The target was the manganese transport regulator from Bacillales, or possibly one domain of it.

Target sequence: MKPTPSMEDYLEKVYLLIKNKGYARSADMASLLDVNPSSVTKMIQKLGEMGYINYEKYRGITLTTKGEQAAKSLVEKHQILEELLRRIGVDEDKIYHEVEGIEHYISDQTVERLSNLIDFFNKHQAIQNSFMNFRNNEKKHF

Starting minibinder sequence: SSKKPVTPEDYELLDEDVEEALEYEKQFDFKAYLDDEEPRKGYKIMKELRSFVTSPEYKKLSLKKRLKYFNLWVDRLYPQAEFVKRKEAQ

Here is the predicted structure of the unmutated complex.
């Protein structure tokens, strides 16, 4: 069974918490995701049953190998989508929220193709600049 | 937040997290005490948390605010409490 969008959000956040501060607790998740502690407990149990995480008293939430690989992939997807939106000229203050809204629905193949496009722009900066000039001259007002 | 109402279970689960943090910090604070000097920072912060969660002010707080303060309290301990990444507890 594949993780739902909500499960993916949990895995991504657990990974980032552990990476950034060395631990992740249920209270961290409740606050970070703006959900009740009982909702966190239920989700942690479900992710544990699926083999993505463990919960240990005093150590908090930890990732299994399966969980860590899934979370790392989700973080990478998030980063690629942010870079894409930045490259097409989306305002910086909108990027995080918009990626959060779509990232769970973008296939791995689509992310790979978007990564290829970003790499192409990186290797062809004059083309990137031309795209930005084209956008400014052809701006549609929504 | 916008979905499910807060229940007594939510408060109990947070209380369990607070108790776990206090137990962990006692072990860490005791270890720092044995090694020397700055063990009293963790002890002071632990006393502050214990005093706060038993106060009338805390008892008036919504769950969301209790979570906020608990997380801020833990963040104050982050440079002191994380260390060795709890490897010794494994």

All structures and outcomes here were computed, with no assay behind them, so every effect on binding is a prediction.

The first candidate carried P5K, which on its own was predicted to disfavor binding. P5, in the binder's N-terminal loop, had made a backbone hydrogen bond to target N36, and with lysine there the binder could not be placed reliably. Lysine has the same backbone carbonyl, so the loss may reflect a floppier loop or an unwelcome positive charge. The starting design remained the parent sequence, the baseline for comparison.

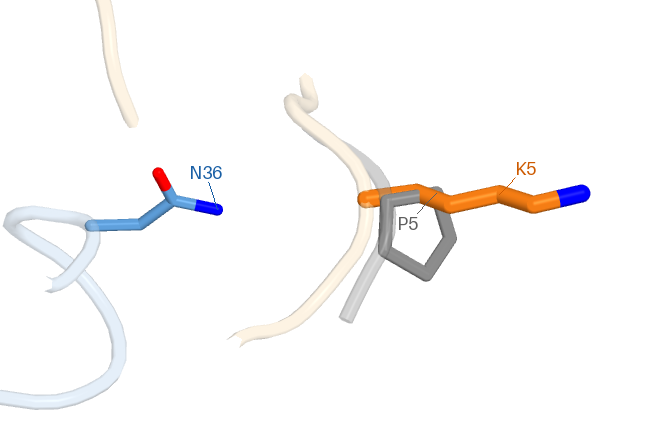
P5K near target N36, with the old side chain in gray, the new one in orange and target residues in blue. In every panel, a dashed line is a polar contact in that particular model; the text follows the consensus of the predictions, so the two can differ.

The R86K variant showed essentially unchanged predicted binding. Neither side chain at this helix 4 position kept steady contact with the target, and the charge was conserved. Binder V74 stopped packing against target R25, at little apparent cost. The substitution was not kept.

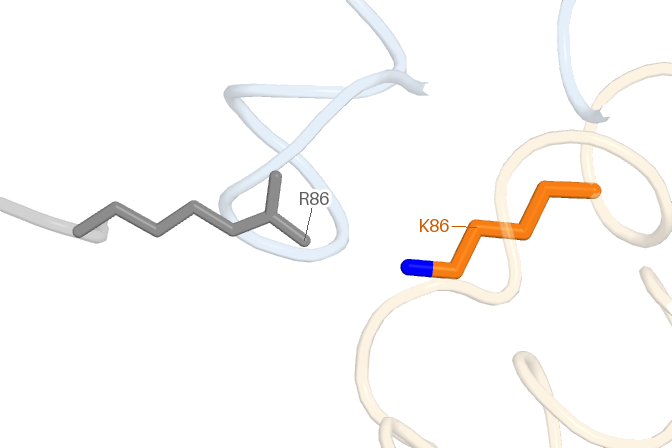
R86K, with the old binder laid onto the new pose and no target residue near enough to draw.

L13I with E20D amounted to a predicted setback and was dropped. In helix 1, L13 had rested against target P37 and S38, while E20 had lain along target K57 and Y58 and hydrogen-bonded to the Y58 backbone. The candidate had no dependable bound arrangement. Both substitutions look mild, but isoleucine branches closer to the backbone and aspartate is a carbon shorter, so either could have spoiled the fit.

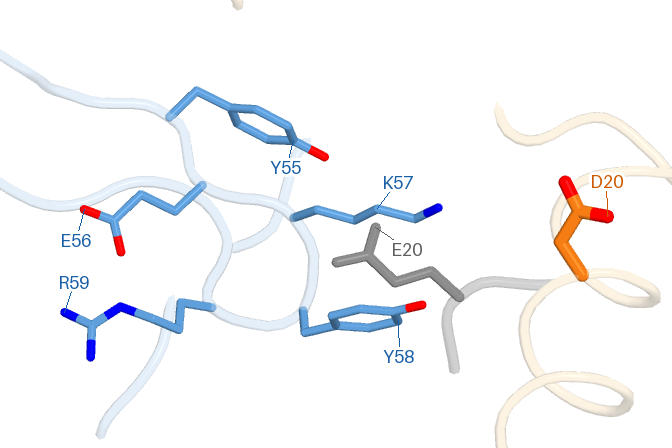
E20D laid onto the earlier pose, beside target Y55 through R59.

In the modelled complex, the candidate with D10S and N71H bound less favorably than the parent sequence. D10, in helix 1, had sat against target N36 and P37 and hydrogen-bonded to both the backbone and side chain of S38. N71, in helix 4, had hydrogen-bonded to the backbone of target A27. Serine lacks aspartate's charge and reach, and histidine is bulkier than asparagine, so either might explain why the binder's placement became uncertain. Neither was retained.

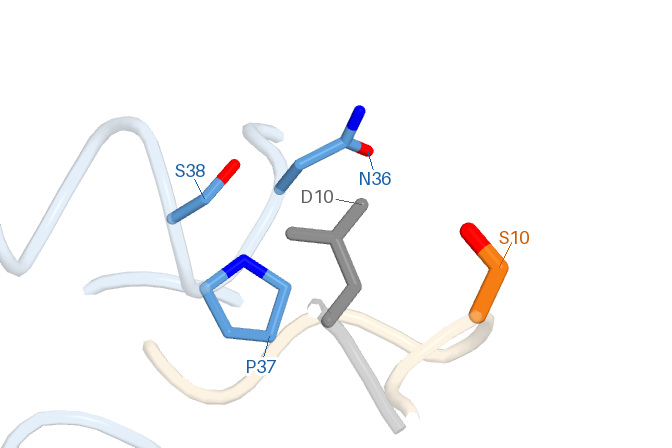
D10S overlaid on the earlier pose, with target N36, P37 and S38.

Taken together, D17S and E23R were predicted to disfavor binding and were set aside. In helix 1, D17 had only grazed target S26, A27 and Y55, whereas E23 had packed against and hydrogen-bonded to target Y58. No convincing complex emerged. The pair made the helix more positive near target K57 and R59, a plausible but unproven cause.

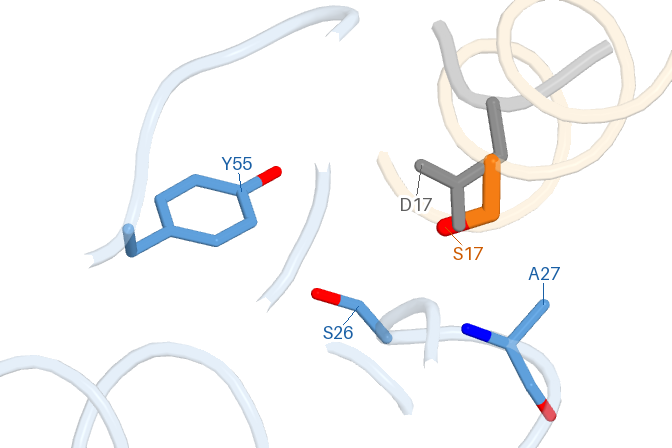
D17S near target S26, A27 and Y55.

The variant with K4D and E82D showed improved predicted binding. Binder K4, in the N-terminal loop, had made a backbone hydrogen bond to target N36 while sitting close to the like charge of target K42. Aspartate kept the bond and removed that pairing. In helix 4, E82 had brushed target G22, D82 made no lasting contact, and V74 lost its packing on target R25. Relief of repulsion is an attractive explanation, although K4D was never tested alone. This candidate became the parent sequence.

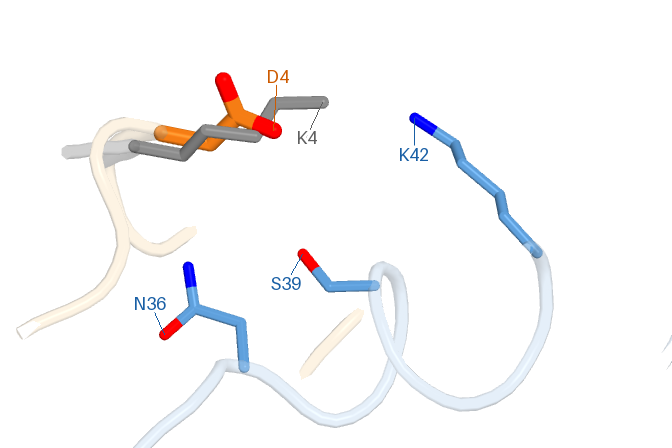
K4D with target N36, S39 and K42.

Combining E9M and D10E gave a large predicted setback, and both were discarded. Binder E9 had only skimmed target S38, but D10 had been hydrogen-bonded to it, and the variant found no trustworthy position. Glutamate keeps the charge but carries it farther out, which may have broken a precise geometry. Losing the acid at position 9 could also have contributed.

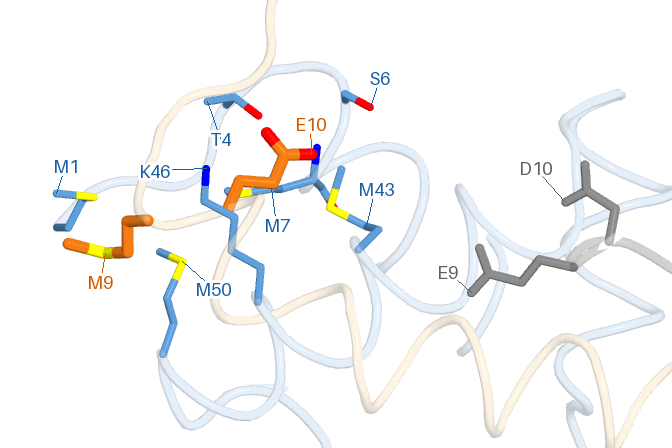
D10E and E9M laid onto the earlier pose, with target M1, T4, S6, M7, M43, K46 and M50.

With L67R and Y78L, the binder was modelled to bind far less favorably than the parent sequence. In helix 4, L67 had covered a nonpolar patch formed by target A27, A30 and P37, and Y78 had leaned on target Y23. The candidate could not be positioned with confidence and was dropped. A long, charged arginine would probably suit that patch poorly, and leucine gave up the aromatic ring at 78, but the two effects could not be separated.

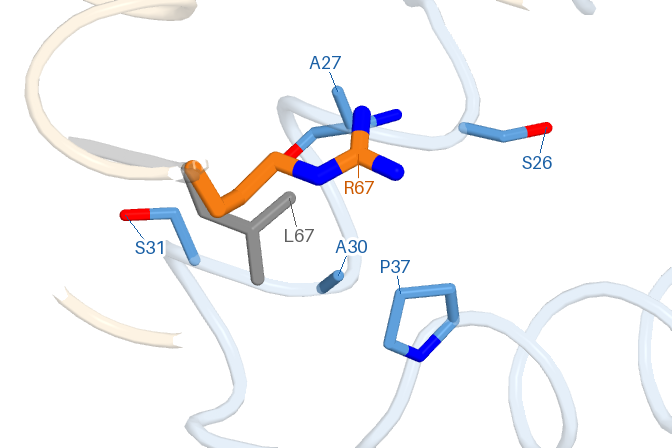
L67R overlaid on the earlier pose, among target S26, A27, A30, S31 and P37.

As a group, P5K, Y11F and P79Q were predicted to disfavor binding strongly and were not adopted. Binder Y11 in helix 1 and P79 in helix 4 had no consistent target contacts, while P5 had its backbone bond to target N36. The complex again became ill-defined. P5K had already done this alone, making it the leading suspect and leaving the other substitutions hard to judge.

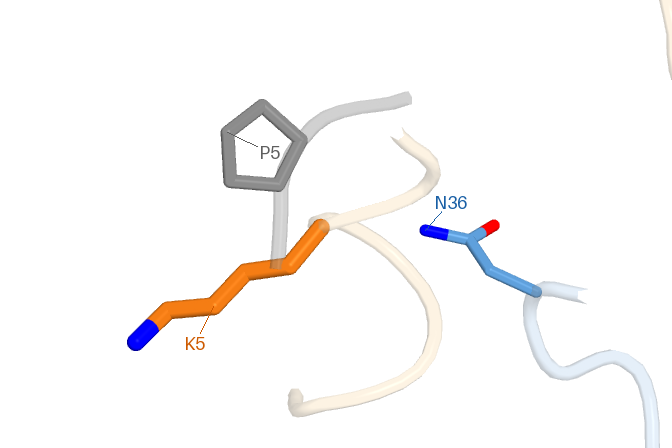
P5K laid onto the earlier pose, next to target N36.

The variant with L67T and A81Y showed roughly unchanged predicted binding. Binder T67 still packed on target A27 but gave up leucine's contacts with A30 and P37. Position 81, also in helix 4, had no steady target contact as either residue. Full coverage of the nonpolar patch therefore seemed dispensable, at least in this pairing. The parent sequence stayed as it was.

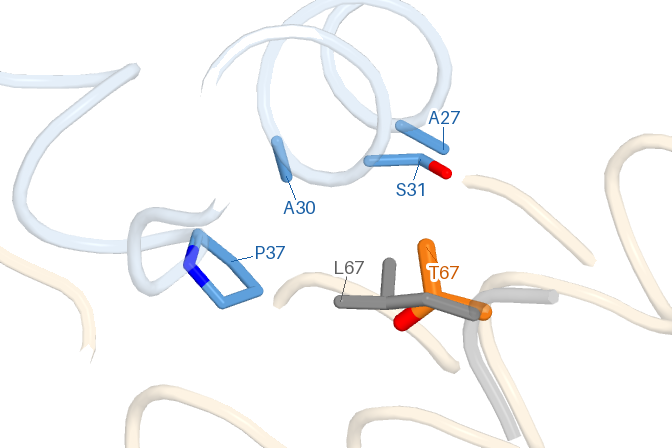
L67T facing target A27, A30, S31 and P37.

For D10L with F83Y, the prediction was a large setback, and the pair was dropped. Binder F83, in helix 4, had not engaged the target steadily, whereas D10 had gripped target S38. No reliable complex formed in the model. Leucine resembles aspartate in shape, but its side chain cannot hydrogen-bond, which makes D10L the likelier cause.

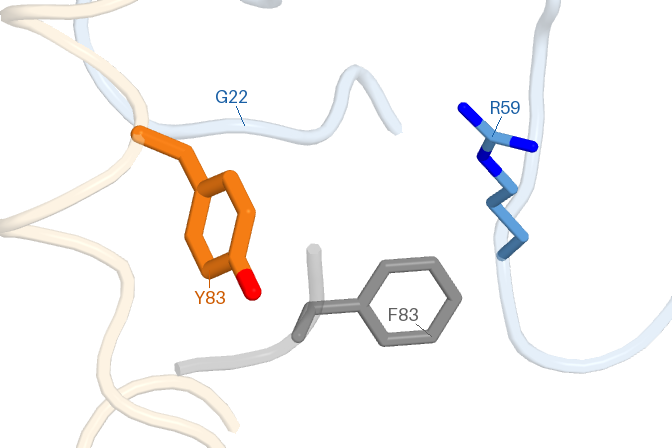
F83Y overlaid on the earlier pose, near target G22 and R59.

The Q27M candidate was computed to bind about as favorably as the parent sequence. Glutamine and methionine at this helix 1 position both packed on target Y58, suggesting that a long, flexible side chain sufficed, whether polar or not. Binder F83 picked up contact with target G22 without clear benefit. This candidate was not taken forward.

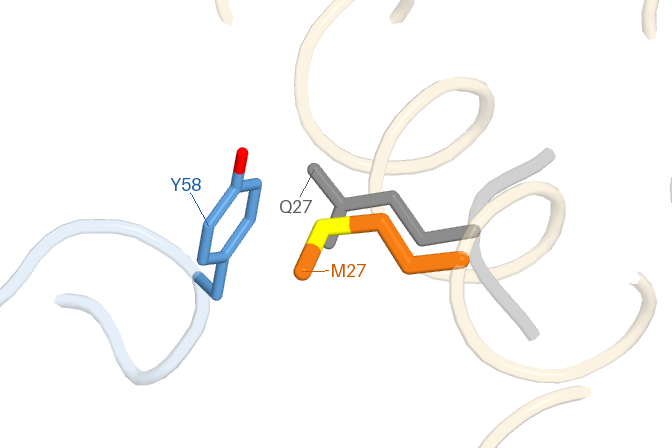
Q27M beside target Y58.

Together, Q27M, F70Y and V74T were predicted to favor binding greatly. Binder M27 still lay against target Y58. In helix 4, Y70 kept phenylalanine's packing on target A27 and added packing and a hydrogen bond to target D28. T74 traded valine's contact with target Y23 for a hydrogen bond to target K21.

The binder also shifted. Its D4 hydrogen-bonded to target S39, and its D17 engaged target R25 and the S26 backbone. Meanwhile binder E20 and L63 left target K57 and P37, respectively, and N71 lost its bond to the target A27 backbone. Since Q27M alone had been neutral, the gain probably involved one or both new hydroxyls, which suit this charged surface with little change in shape. All three substitutions entered the parent sequence.

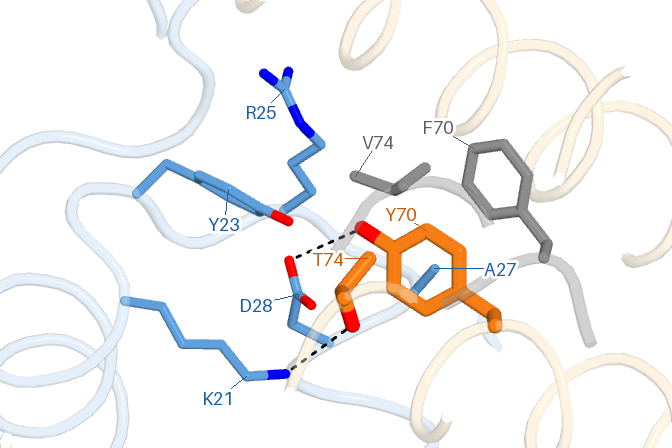
F70Y and V74T with target K21, Y23, R25, A27 and D28.

The variant with D10P and R86H showed sharply reduced predicted binding and was discarded. Binder R86 had only just reached target K21, while D10 had still held target S38. The bound arrangement was no longer well defined. Proline removes the carboxylate and can distort a helix. Every replacement of D10 had accompanied such a loss, a persuasive pattern even though none was made alone.

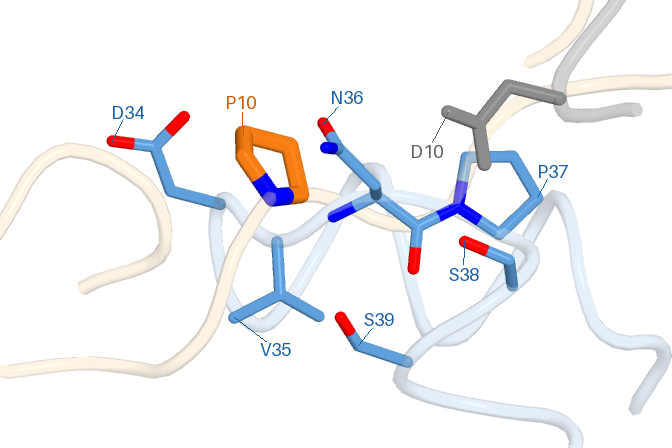
D10P laid onto the earlier pose, alongside target D34 through S39.

P79Q by itself was a predicted improvement and joined the parent sequence. Neither residue made steady target contact, so direct interactions did not explain the gain. Removing a proline may have relaxed helix 4. The binder moved: E9 packed on target S38, E20 returned to target K57, and E23 formed a salt bridge with K57. The recently gained contacts of binder D4 and D17 disappeared. The earlier setback that included P79Q had thus been a poor guide to its effect here.

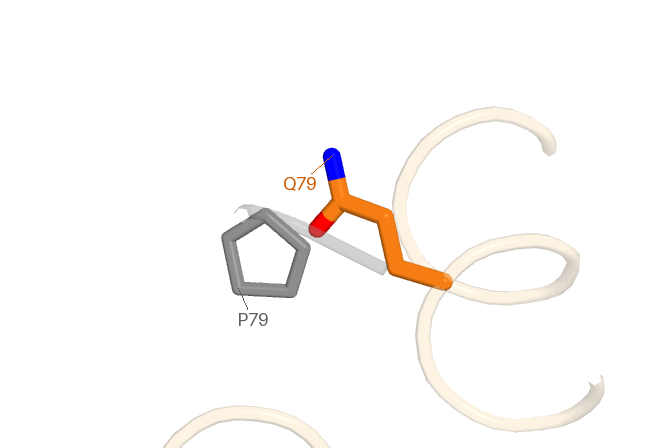
P79Q, with the old binder laid onto the new pose and no target residue within drawing range.

The candidate with E20F, M27I and T74W was modelled to bind less favorably than the parent sequence. Binder F20 packed on target R25 and Y58 but lost glutamate's contact with K57 and its bond to the Y58 backbone. I27 no longer held contact with Y58. T74, by then hydrogen-bonded to target R25, gave way to a tryptophan that only packed on Y23 and R25. Binder E23 also lost K57 and Y58, although D4 regained its bond to target S39. Added bulk apparently could not replace the polar network, and none of the substitutions was kept.

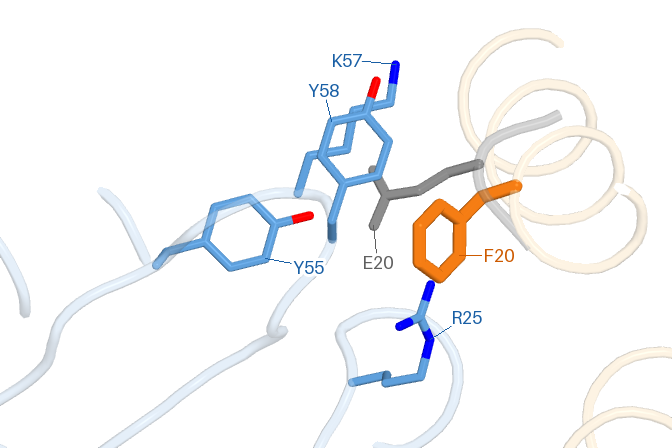
E20F among target R25, Y55, K57 and Y58.

The best design carried K4D, Q27M, F70Y, V74T, P79Q and E82D. It was predicted to bind far better than the starting design, with a confidently modelled interface.

Final sequence: SSKDPVTPEDYELLDEDVEEALEYEKMFDFKAYLDDEEPRKGYKIMKELRSFVTSPEYKKLSLKKRLKYYNLWTDRLYQQADFVKRKEAQ

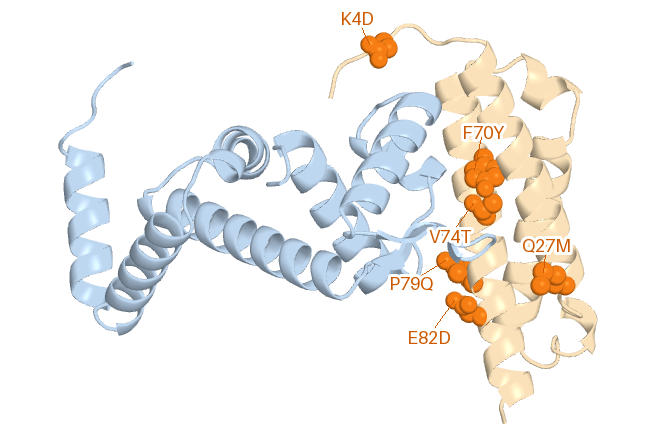
The whole final complex, with the target in pale blue, the binder in pale orange and side chains that differ from the start as orange spheres.

Overall, the predictions favored a binder that held the target's N36–S38 segment with aspartate at 10, proline at 5 and leucine at 13, with an acid rather than lysine at 4. At target K57 and Y58, they favored glutamates at binder positions 20 and 23, supported by packing from Y24 and a flexible side chain at 27.

Along binder helix 4, the favored design placed an uncharged residue at 67, tyrosine at 70 and asparagine at 71 against target A27. Tyrosine at 70 remained in the best design, though its bond to target D28 did not. Target R25 was met by a small hydroxyl at binder 74, an acid at 75 that also paired with target K21, and a tyrosine at 78 that also reached target Y23 and Y58. Glutamine was preferred to proline at 79.

The predictions argued against replacing binder D10 or P5, introducing positive charge at 23 or 67, and swapping the hydrogen-bonding residues at 20 and 74 for large aromatics. Except for P5K, those warnings came from combined substitutions and are less certain for any single position.